# Tuning a minibinder against DinB, mutant by mutant

The target is the bacterial damage-inducible protein DinB, or possibly one domain of it.

Target sequence: MGRSMTAEMVRTLYRYSAWATARIFQTATRLSPAELASPSGASFSSVRETLVHIMAAQWIWLSRWNGTSPTSMLDPREFPDLASIRARWDQIEADTQRFVATVTDAELAKVVEYRNTRGERWAYPLWQQVVHQVNHATYHRGEVGISRPRVDSRALGPDRGRHAAIRRDRDRRRARQGRRVSQHPR

The binder is a 66-residue miniprotein with three helices.

Starting design: SLFEKILELLLKNVPFYLKHKDKDDDGDDAYIKAAYVIKKNTEDIYDFFKENGLEDDDEIDELFDD

Computed backbone of the complex, before any changes:
Amino acid sequence: MGRSMTAEMVRTLYRYSAWATARIFQTATRLSPAELASPSGASFSSVRETLVHIMAAQWIWLSRWNGTSPTSMLDPREFPDLASIRARWDQIEADTQRFVATVTDAELAKVVEYRNTRGERWAYPLWQQVVHQVNHATYHRGEVGISRPRVDSRALGPDRGRHAAIRRDRDRRRARQGRRVSQHPR
Amino acid sequence: SLFEKILELLLKNVPFYLKHKDKDDDGDDAYIKAAYVIKKNTEDIYDFFKENGLEDDDEIDELFDD
């Protein structure tokens, strides 16, 4: 019998996420400024931009859980180096830990609405938003790993930049409204 | 469901790294390989659900639209 997600599981996943973020930063400090900024072949143009993306996604989901729906992501131009990324990310991580320290099983089962950066309303059970956020961060940390010079990207398999390209065409003039709150059982 | 598959992936792989972090000296390669395994499994799970119509493509795309 499968269990629904518990607050204990959430705290475990975010303990891992914090640890993994610290490890990827240690790895990034070993890159020269040129390597940090250089094209990587991953979803984003460089390791720096990938790190900012992971941080920005963590921030925006936390904002949504705290009842705010930001209309834009963090701007990578505000984070030109690892020190600026680290300073902001430490703050976001501390806020994330405070949020998960008090979350309850009942809250995780509740549907939480948010607006995406285009103002569209979406709704998922909180536990599903949490699972997505941790996995998104883990996914892109994997991209940072294969982008560094020591790792042979052929040995790790193909890398596709599909995430950034997916959205453009699907949102044209669709008149989709009241997207259903769903449990995603399909 | 999609989220249950992703949760299962995270719970099987992620806590093992927390348990082993003090035993593995500076095992950057092991940490990176594990993150890459999560990345590839995520791609396979999403592709499977999209290809078989098990989840709405718009809902998957929304989650990845930052």

The site on DinB is mostly helical, with some strands and loops, and mixes aromatic and aliphatic side chains with histidines and arginines. Every structure and binding effect described here is computed, and none has been measured.

Each mutant is built on the best design so far, called the template, and compared with it. Mutations are always in the binder, and they carry forward only when a mutant becomes the new template.

## 1. Positions 7, 9 and 54

Changing leucine 7 to tyrosine, leucine 9 to phenylalanine and leucine 54 to phenylalanine puts the design far behind in the prediction. No reliable binding arrangement emerges. Of the three, only Leu7 in helix 1 has steady partners in the template, the target's Met5 and Val131. Tyrosine may be too bulky there, though the phenylalanines could also disturb the binder's fold.

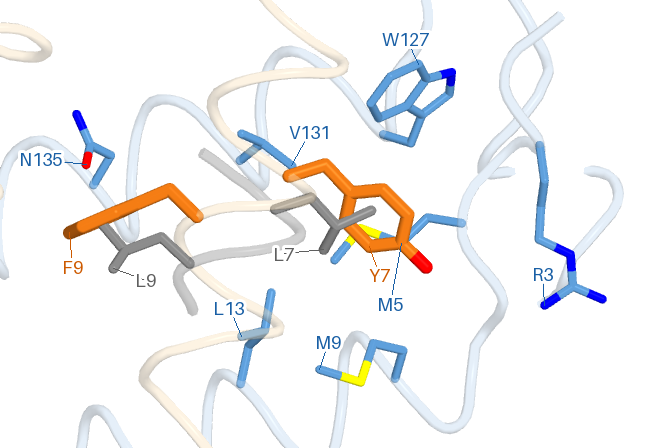
Leucine 7 to tyrosine and leucine 9 to phenylalanine, with old side chains gray, new ones orange and target residues, including Met5 and Val131, blue. Only one of the repeated predictions is pictured each time, with dashes for its possible hydrogen bonds; the description keeps to bonds found in a majority of the models.

## 2. Positions 40 and 66

With lysine 40 to glutamate and aspartate 66 to leucine, predicted affinity hardly moves. Position 40 has no steady partner either way. At the binder's tail, Asp66 hydrogen-bonds to the target's His53 and His136, whereas leucine lies against Trp61 and Met73 in a shifted pose. Polar contacts seem to be traded evenly for greasy ones.

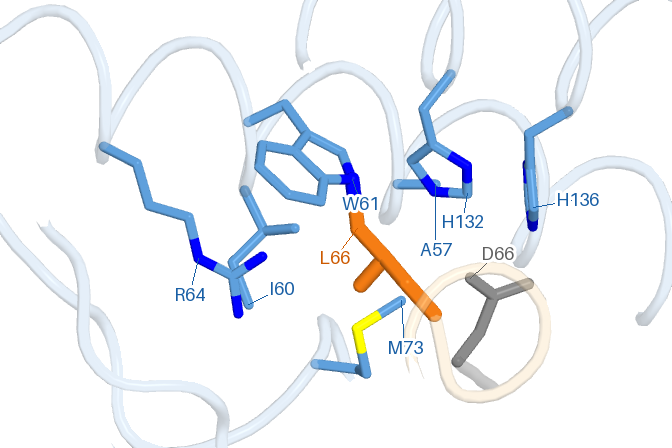
Aspartate 66 to leucine, near the target's Trp61, Met73 and His136.

## 3. Position 61

Aspartate 61 to isoleucine leaves the modelled interaction about as strong as before. This helix 3 position moves from the target's Ile166 to Arg170 and Arg173 as the pose adjusts, and the binder's Asp66 finds a salt bridge to the target's Arg64. Simply making position 61 hydrophobic appears to gain nothing.

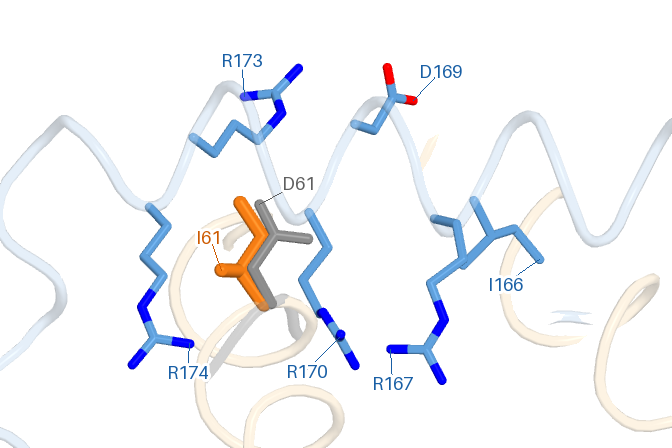
Aspartate 61 to isoleucine, with the target's Ile166, Arg170 and Arg173.

## 4. Positions 3, 47 and 55

Predicted affinity decreases sharply with phenylalanine 3 to leucine, aspartate 47 to glutamate and glutamate 55 to lysine. The complex cannot be modelled with confidence. In the template, Phe3 in helix 1 rests on the target's Tyr124, Trp127 and Gln128, while the other two lack steady contacts. That makes the lost ring a suspect, without proving it.

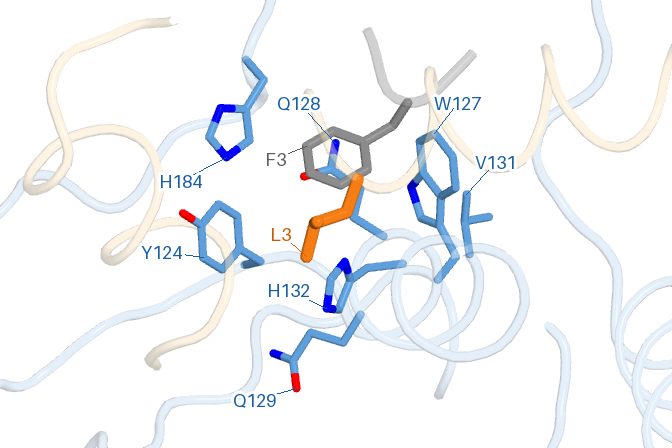
Phenylalanine 3 to leucine, overlaid on the template's pose beside the target's Tyr124, Trp127 and Gln128.

## 5. Position 64

Phenylalanine 64 to tryptophan comes out ahead in the prediction. Near the end of helix 3, phenylalanine only grazes the target's His132 and His136. Tryptophan settles against both and reaches Tyr139 and Ile166, so its larger ring system probably fills space that was left open. The pose shifts, adding a backbone hydrogen bond between the binder's Glu59 and the target's Tyr124. This mutant becomes the template.

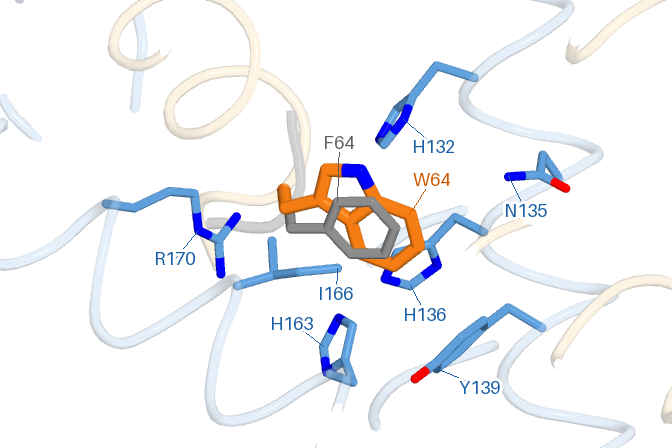
Phenylalanine 64 to tryptophan, among the target's His132, His136, Tyr139 and Ile166.

## 6. Positions 31 and 66

When tyrosine 31 to valine joins aspartate 66 to phenylalanine, the modelled interaction gets stronger. In helix 2, Val31 gives up a hydrogen bond to the target's Thr27 but keeps Trp19, Arg23 and Ile24 and adds Ala20.

Asp66 touches the target's Met73 and hydrogen-bonds to Thr117. Phe66 nestles among His53, Ala57, Ile60, Trp61, Met73 and His136, with backbone hydrogen bonds to Arg64 and Thr117. A ring plausibly fills this pocket better than aspartate or leucine, although the valine may share the credit. Both mutations enter the template.

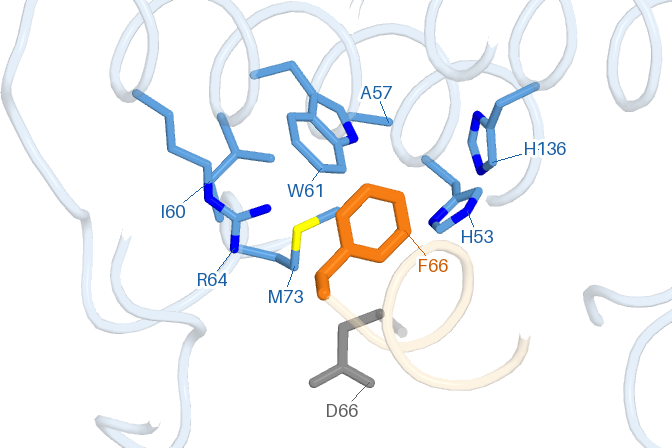
Aspartate 66 to phenylalanine, with the target's His53, Ile60, Trp61, Met73 and His136.

## 7. Positions 57 and 61

Aspartate 57 to asparagine and aspartate 61 to tyrosine together increase predicted affinity. Position 57 stays at the fringe of the interface, but Tyr61 leans on the target's Ile166, which aspartate only brushes in this template. Both mutations also remove negative charge near the target's Asp169. Since isoleucine at 61 made no difference earlier, the ring's shape may matter. Both are kept.

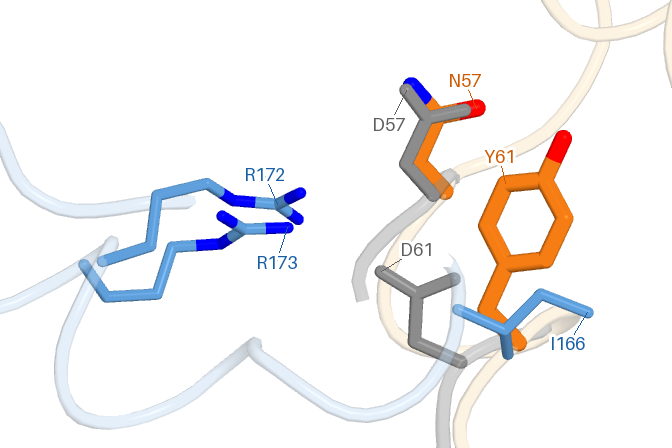
Aspartate 61 to tyrosine and aspartate 57 to asparagine, with the old binder overlaid on the new pose near the target's Ile166, Arg172 and Arg173.

## 8. Positions 21 and 33

The modelled interaction gets much weaker with lysine 21 to valine and lysine 33 to aspartate. Position 21 in helix 1 still touches the target's Trp19, and position 33 still has no steady partner. Yet the binder shifts, and its Val31 loses the target's Trp19, Ala20 and Arg23. The contacts at the mutated positions do not explain why.

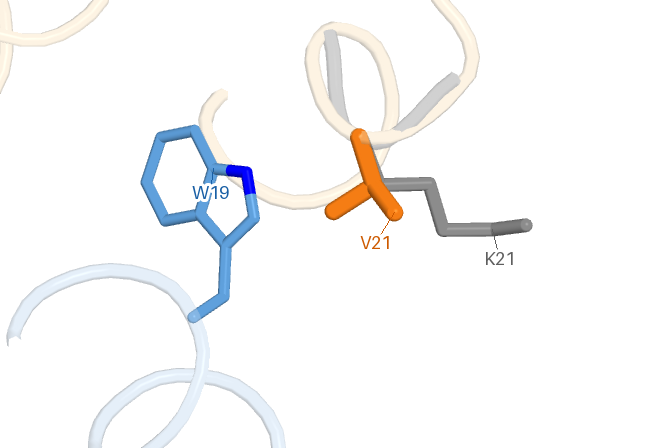
Lysine 21 to valine, beside the target's Trp19.

## 9. Positions 6 and 64

A mutant with isoleucine 6 to methionine and tryptophan 64 to methionine falls far behind in the prediction. Met6 keeps the target's Val131 but loses Asn135, and Met64 retains just a glancing touch on His132. Helix 2 also loses hydrogen bonds to the target's Asn135 and Tyr139. Alongside mutant 5, this suggests that position 64 needs a broad ring, though Met6 may add to the loss.

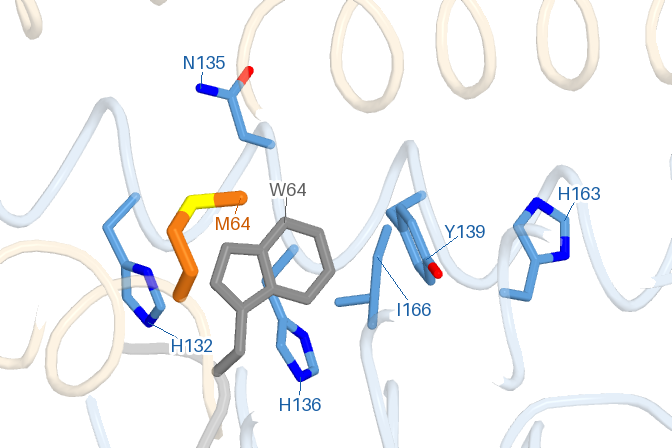
Tryptophan 64 to methionine, among the target's His132, His136, Tyr139 and Ile166.

## 10. Positions 7, 21 and 59

Leucine 7 to asparagine, lysine 21 to arginine and glutamate 59 to arginine bring a large decrease in predicted affinity. Asn7 places a polar amide against the target's greasy Met5 and Val131, and Arg21 scarcely reaches Trp19. Arg59 touches the target's Tyr124 without the earlier backbone hydrogen bond, and brings positive charge to an arginine-rich region. The pose shifts, and any of the three could be responsible.

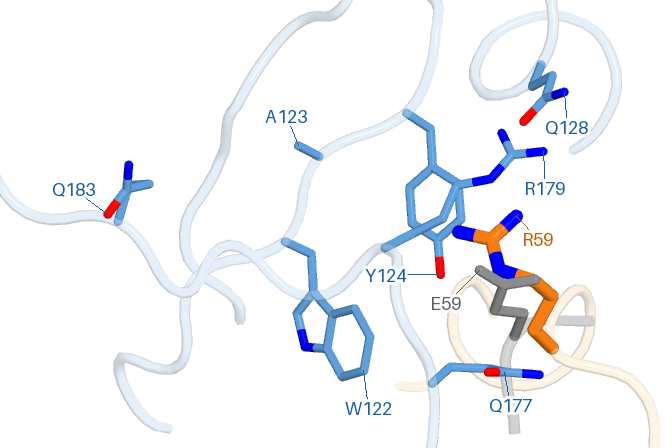
Glutamate 59 to arginine, near the target's Tyr124, Gln177 and Gln183.

## 11. Positions 4, 13 and 14

Glutamate 4 to leucine, asparagine 13 to glutamate and valine 14 to isoleucine, all in helix 1, come out ahead in the prediction. Leu4 lies against the target's Trp127, which glutamate only skims. Glu13 preserves the hydrogen bond to the target's Tyr16, and Ile14 extends from Thr12 to Leu13. Fuller hydrophobic contact is a likely reason, though no one mutation can be singled out. All three join the template.

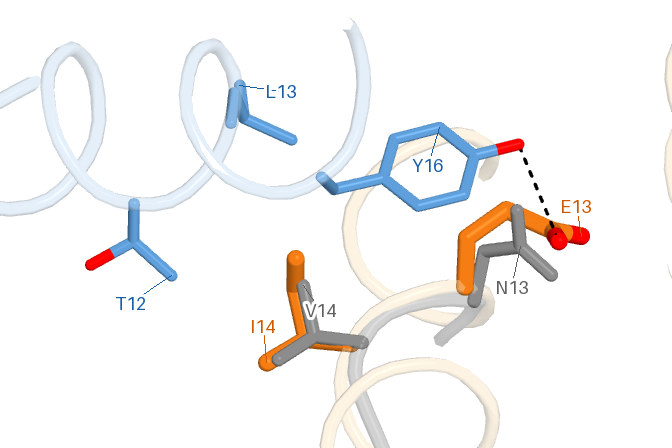
Valine 14 to isoleucine and asparagine 13 to glutamate, against the target's Thr12, Leu13 and Tyr16.

## 12. Position 58

Predicted affinity is essentially unchanged by aspartate 58 to alanine. Helix 3 loses a salt bridge to the target's Arg173, while the binder's Glu62 gains a hydrogen bond to the target's Tyr114 and escapes the like charge of Glu120. Either the bridge is worth little or these adjustments make up for it.

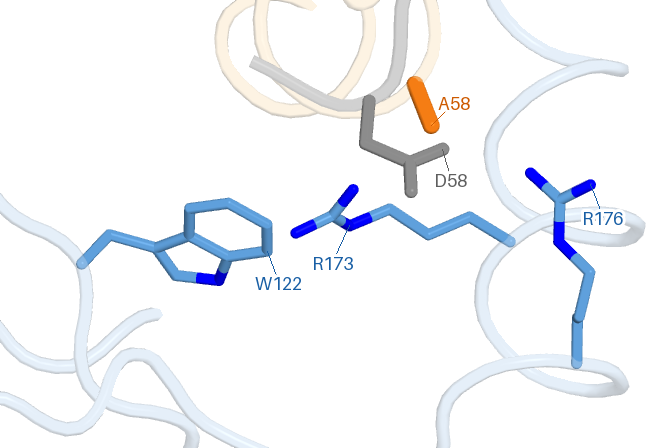
Aspartate 58 to alanine, near the target's Arg173.

## 13. Positions 3 and 66

With phenylalanine 3 to serine and phenylalanine 66 to asparagine, the modelled interaction gets far weaker. Ser3 remains beside the target's Trp127 and Gln128 but offers them little surface. Asn66 leaves the pocket, touching the target's Asn116 and keeping a backbone hydrogen bond to Arg64. Both ends of the binder lose a ring, so the cost cannot be divided between them.

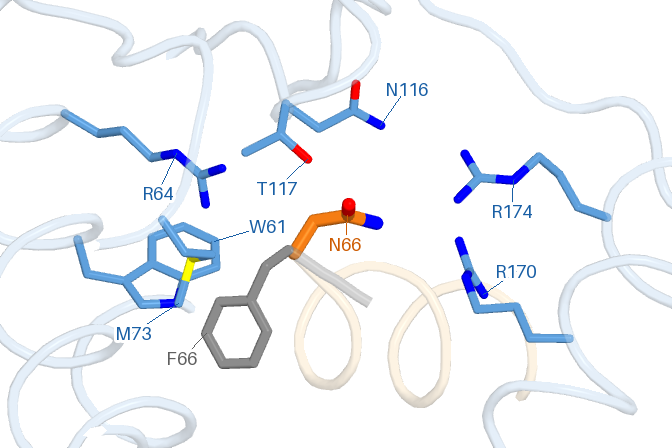
Phenylalanine 66 to asparagine, with the target's Trp61, Arg64, Met73 and Asn116.

## 14. Positions 3, 4 and 7

Phenylalanine 3 to methionine, leucine 4 to isoleucine and leucine 7 to threonine finish level with the template in the prediction. Met3 keeps the target's Trp127 and Gln128 and stretches to Val131 and His132. Ile4 loosens from Trp127, and Thr7 holds Met5 but loses Val131. Methionine's reach may offset those losses, and position 3 evidently need not be aromatic.

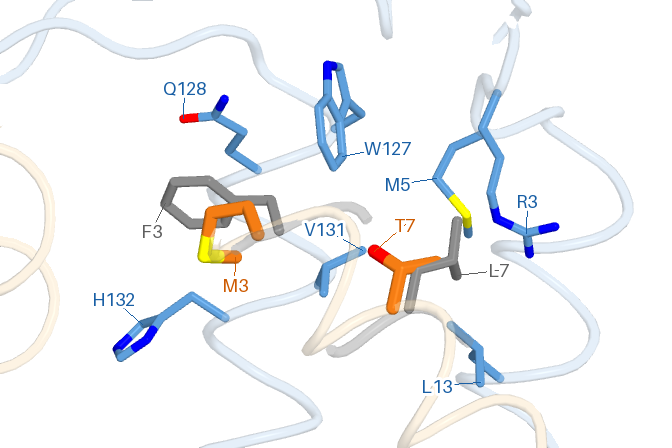
Phenylalanine 3 to methionine and leucine 7 to threonine, near the target's Met5, Trp127 and Val131.

## 15. Positions 3 and 65

Pairing phenylalanine 3 to serine with aspartate 65 to glutamine decreases predicted affinity steeply. Position 65 makes only faint contacts either way, but the pose shifts and the binder's Trp64 loses the target's His136 and Tyr139. Serine at 3 has now featured in two large losses, which suggests it is too small, although it is never tested alone.

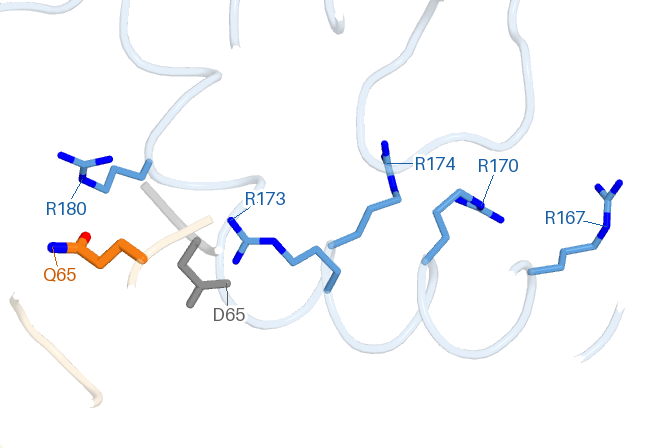
Aspartate 65 to glutamine, near the target's Arg167, Arg170 and Arg174.

## 16. Positions 62 and 65

Glutamate 62 to valine plus aspartate 65 to tryptophan lands far behind in the prediction. In helix 3, Val62 lies on the target's Trp122 and Tyr124 but cannot make glutamate's hydrogen bond to Asn116. Trp65 meets the target's Asp171, and the binder's Leu63 loses the target's Trp61 and Tyr124 as the pose moves. Shedding two acids near so many arginines may also hurt.

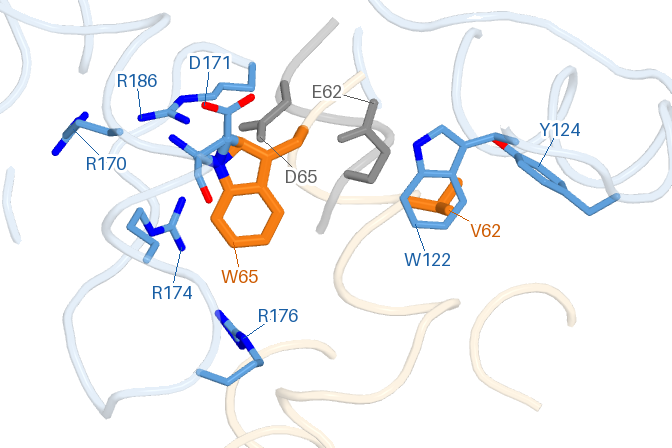
Aspartate 65 to tryptophan and glutamate 62 to valine, with the target's Trp122, Tyr124 and Asp171.

## 17. Positions 32 and 62

The modelled interaction gets weaker with isoleucine 32 to valine and glutamate 62 to methionine. In helix 2, Val32 trades the target's Ile24 and Thr27 for Gly145. Met62 stays on the target's Trp122 but, like valine, loses the hydrogen bond to Asn116. That bond may outweigh glutamate's repulsion from the target's Glu120, though neither replacement is tested alone.

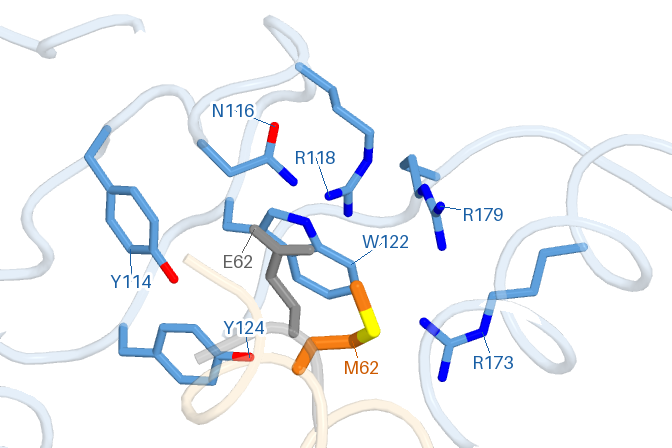
Glutamate 62 to methionine, beside the target's Asn116 and Trp122.

## 18. Positions 43 and 57

Glutamate 43 to histidine and asparagine 57 to aspartate make no real difference to predicted affinity. In helix 2, His43 loses the target's Arg162 but preserves the hydrogen bond to Tyr139. Position 57 has no steady partner in either form. That it can revert at no apparent cost hints that Tyr61 drove the gain in mutant 7.

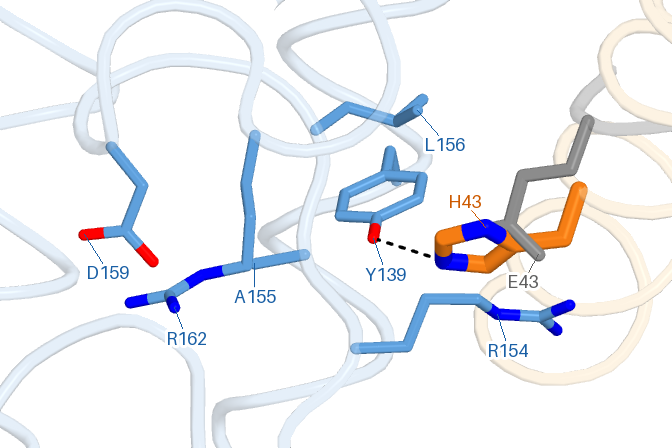
Glutamate 43 to histidine, near the target's Tyr139 and Arg162.

## The resulting design

The best design overall is mutant 11, which comes out far ahead of the start in the prediction and has a confidently modelled interface. It carries Leu4, Glu13, Ile14, Val31, Asn57, Tyr61, Trp64 and Phe66.

Final sequence: SLFLKILELLLKEIPFYLKHKDKDDDGDDAVIKAAYVIKKNTEDIYDFFKENGLEDNDEIYELWDF

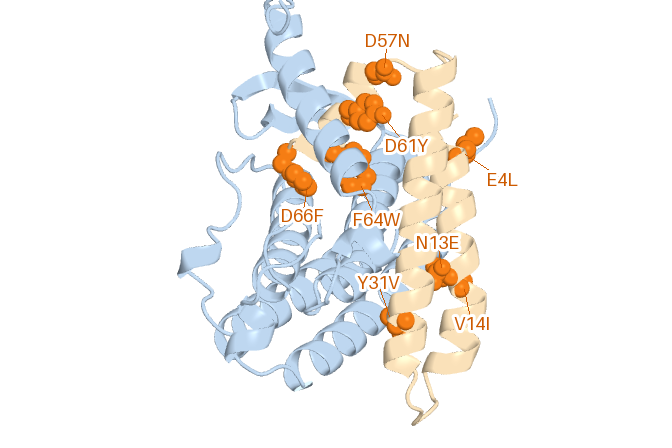
The whole final complex, with the target pale blue, the binder pale orange and side chains that differ from the start as orange spheres.

## What DinB wants from a binder

The predictions favor aromatic rings toward the binder's tail. The clearest case is tryptophan at 64, against the target's His132, His136, Tyr139 and Ile166. Phenylalanine at 66, in the target's Trp61 and Met73 pocket, and tyrosine at 61, on Ile166, are supported by combined mutations.

In helix 1, they favor phenylalanine or methionine at 3 and leucine at 4 by the target's Trp127, with aliphatic side chains at 6, 7 and 14, although threonine at 7 is tolerated in one combination. In helix 2, Val31 and Ile32 cover the region around the target's Ile24. Hydrogen bonds appear worth preserving from the binder's Glu62 to the target's Asn116, and from glutamate or histidine at 43 to Tyr139. Positions 40, 57 and 58 look forgiving.

On evidence from combined mutations, the predictions argue against serine or leucine at 3, tyrosine or asparagine at 7, hydrophobic side chains at 62, methionine at 64 and asparagine at 66. They also counsel caution in replacing the binder's Lys21 or Asp65.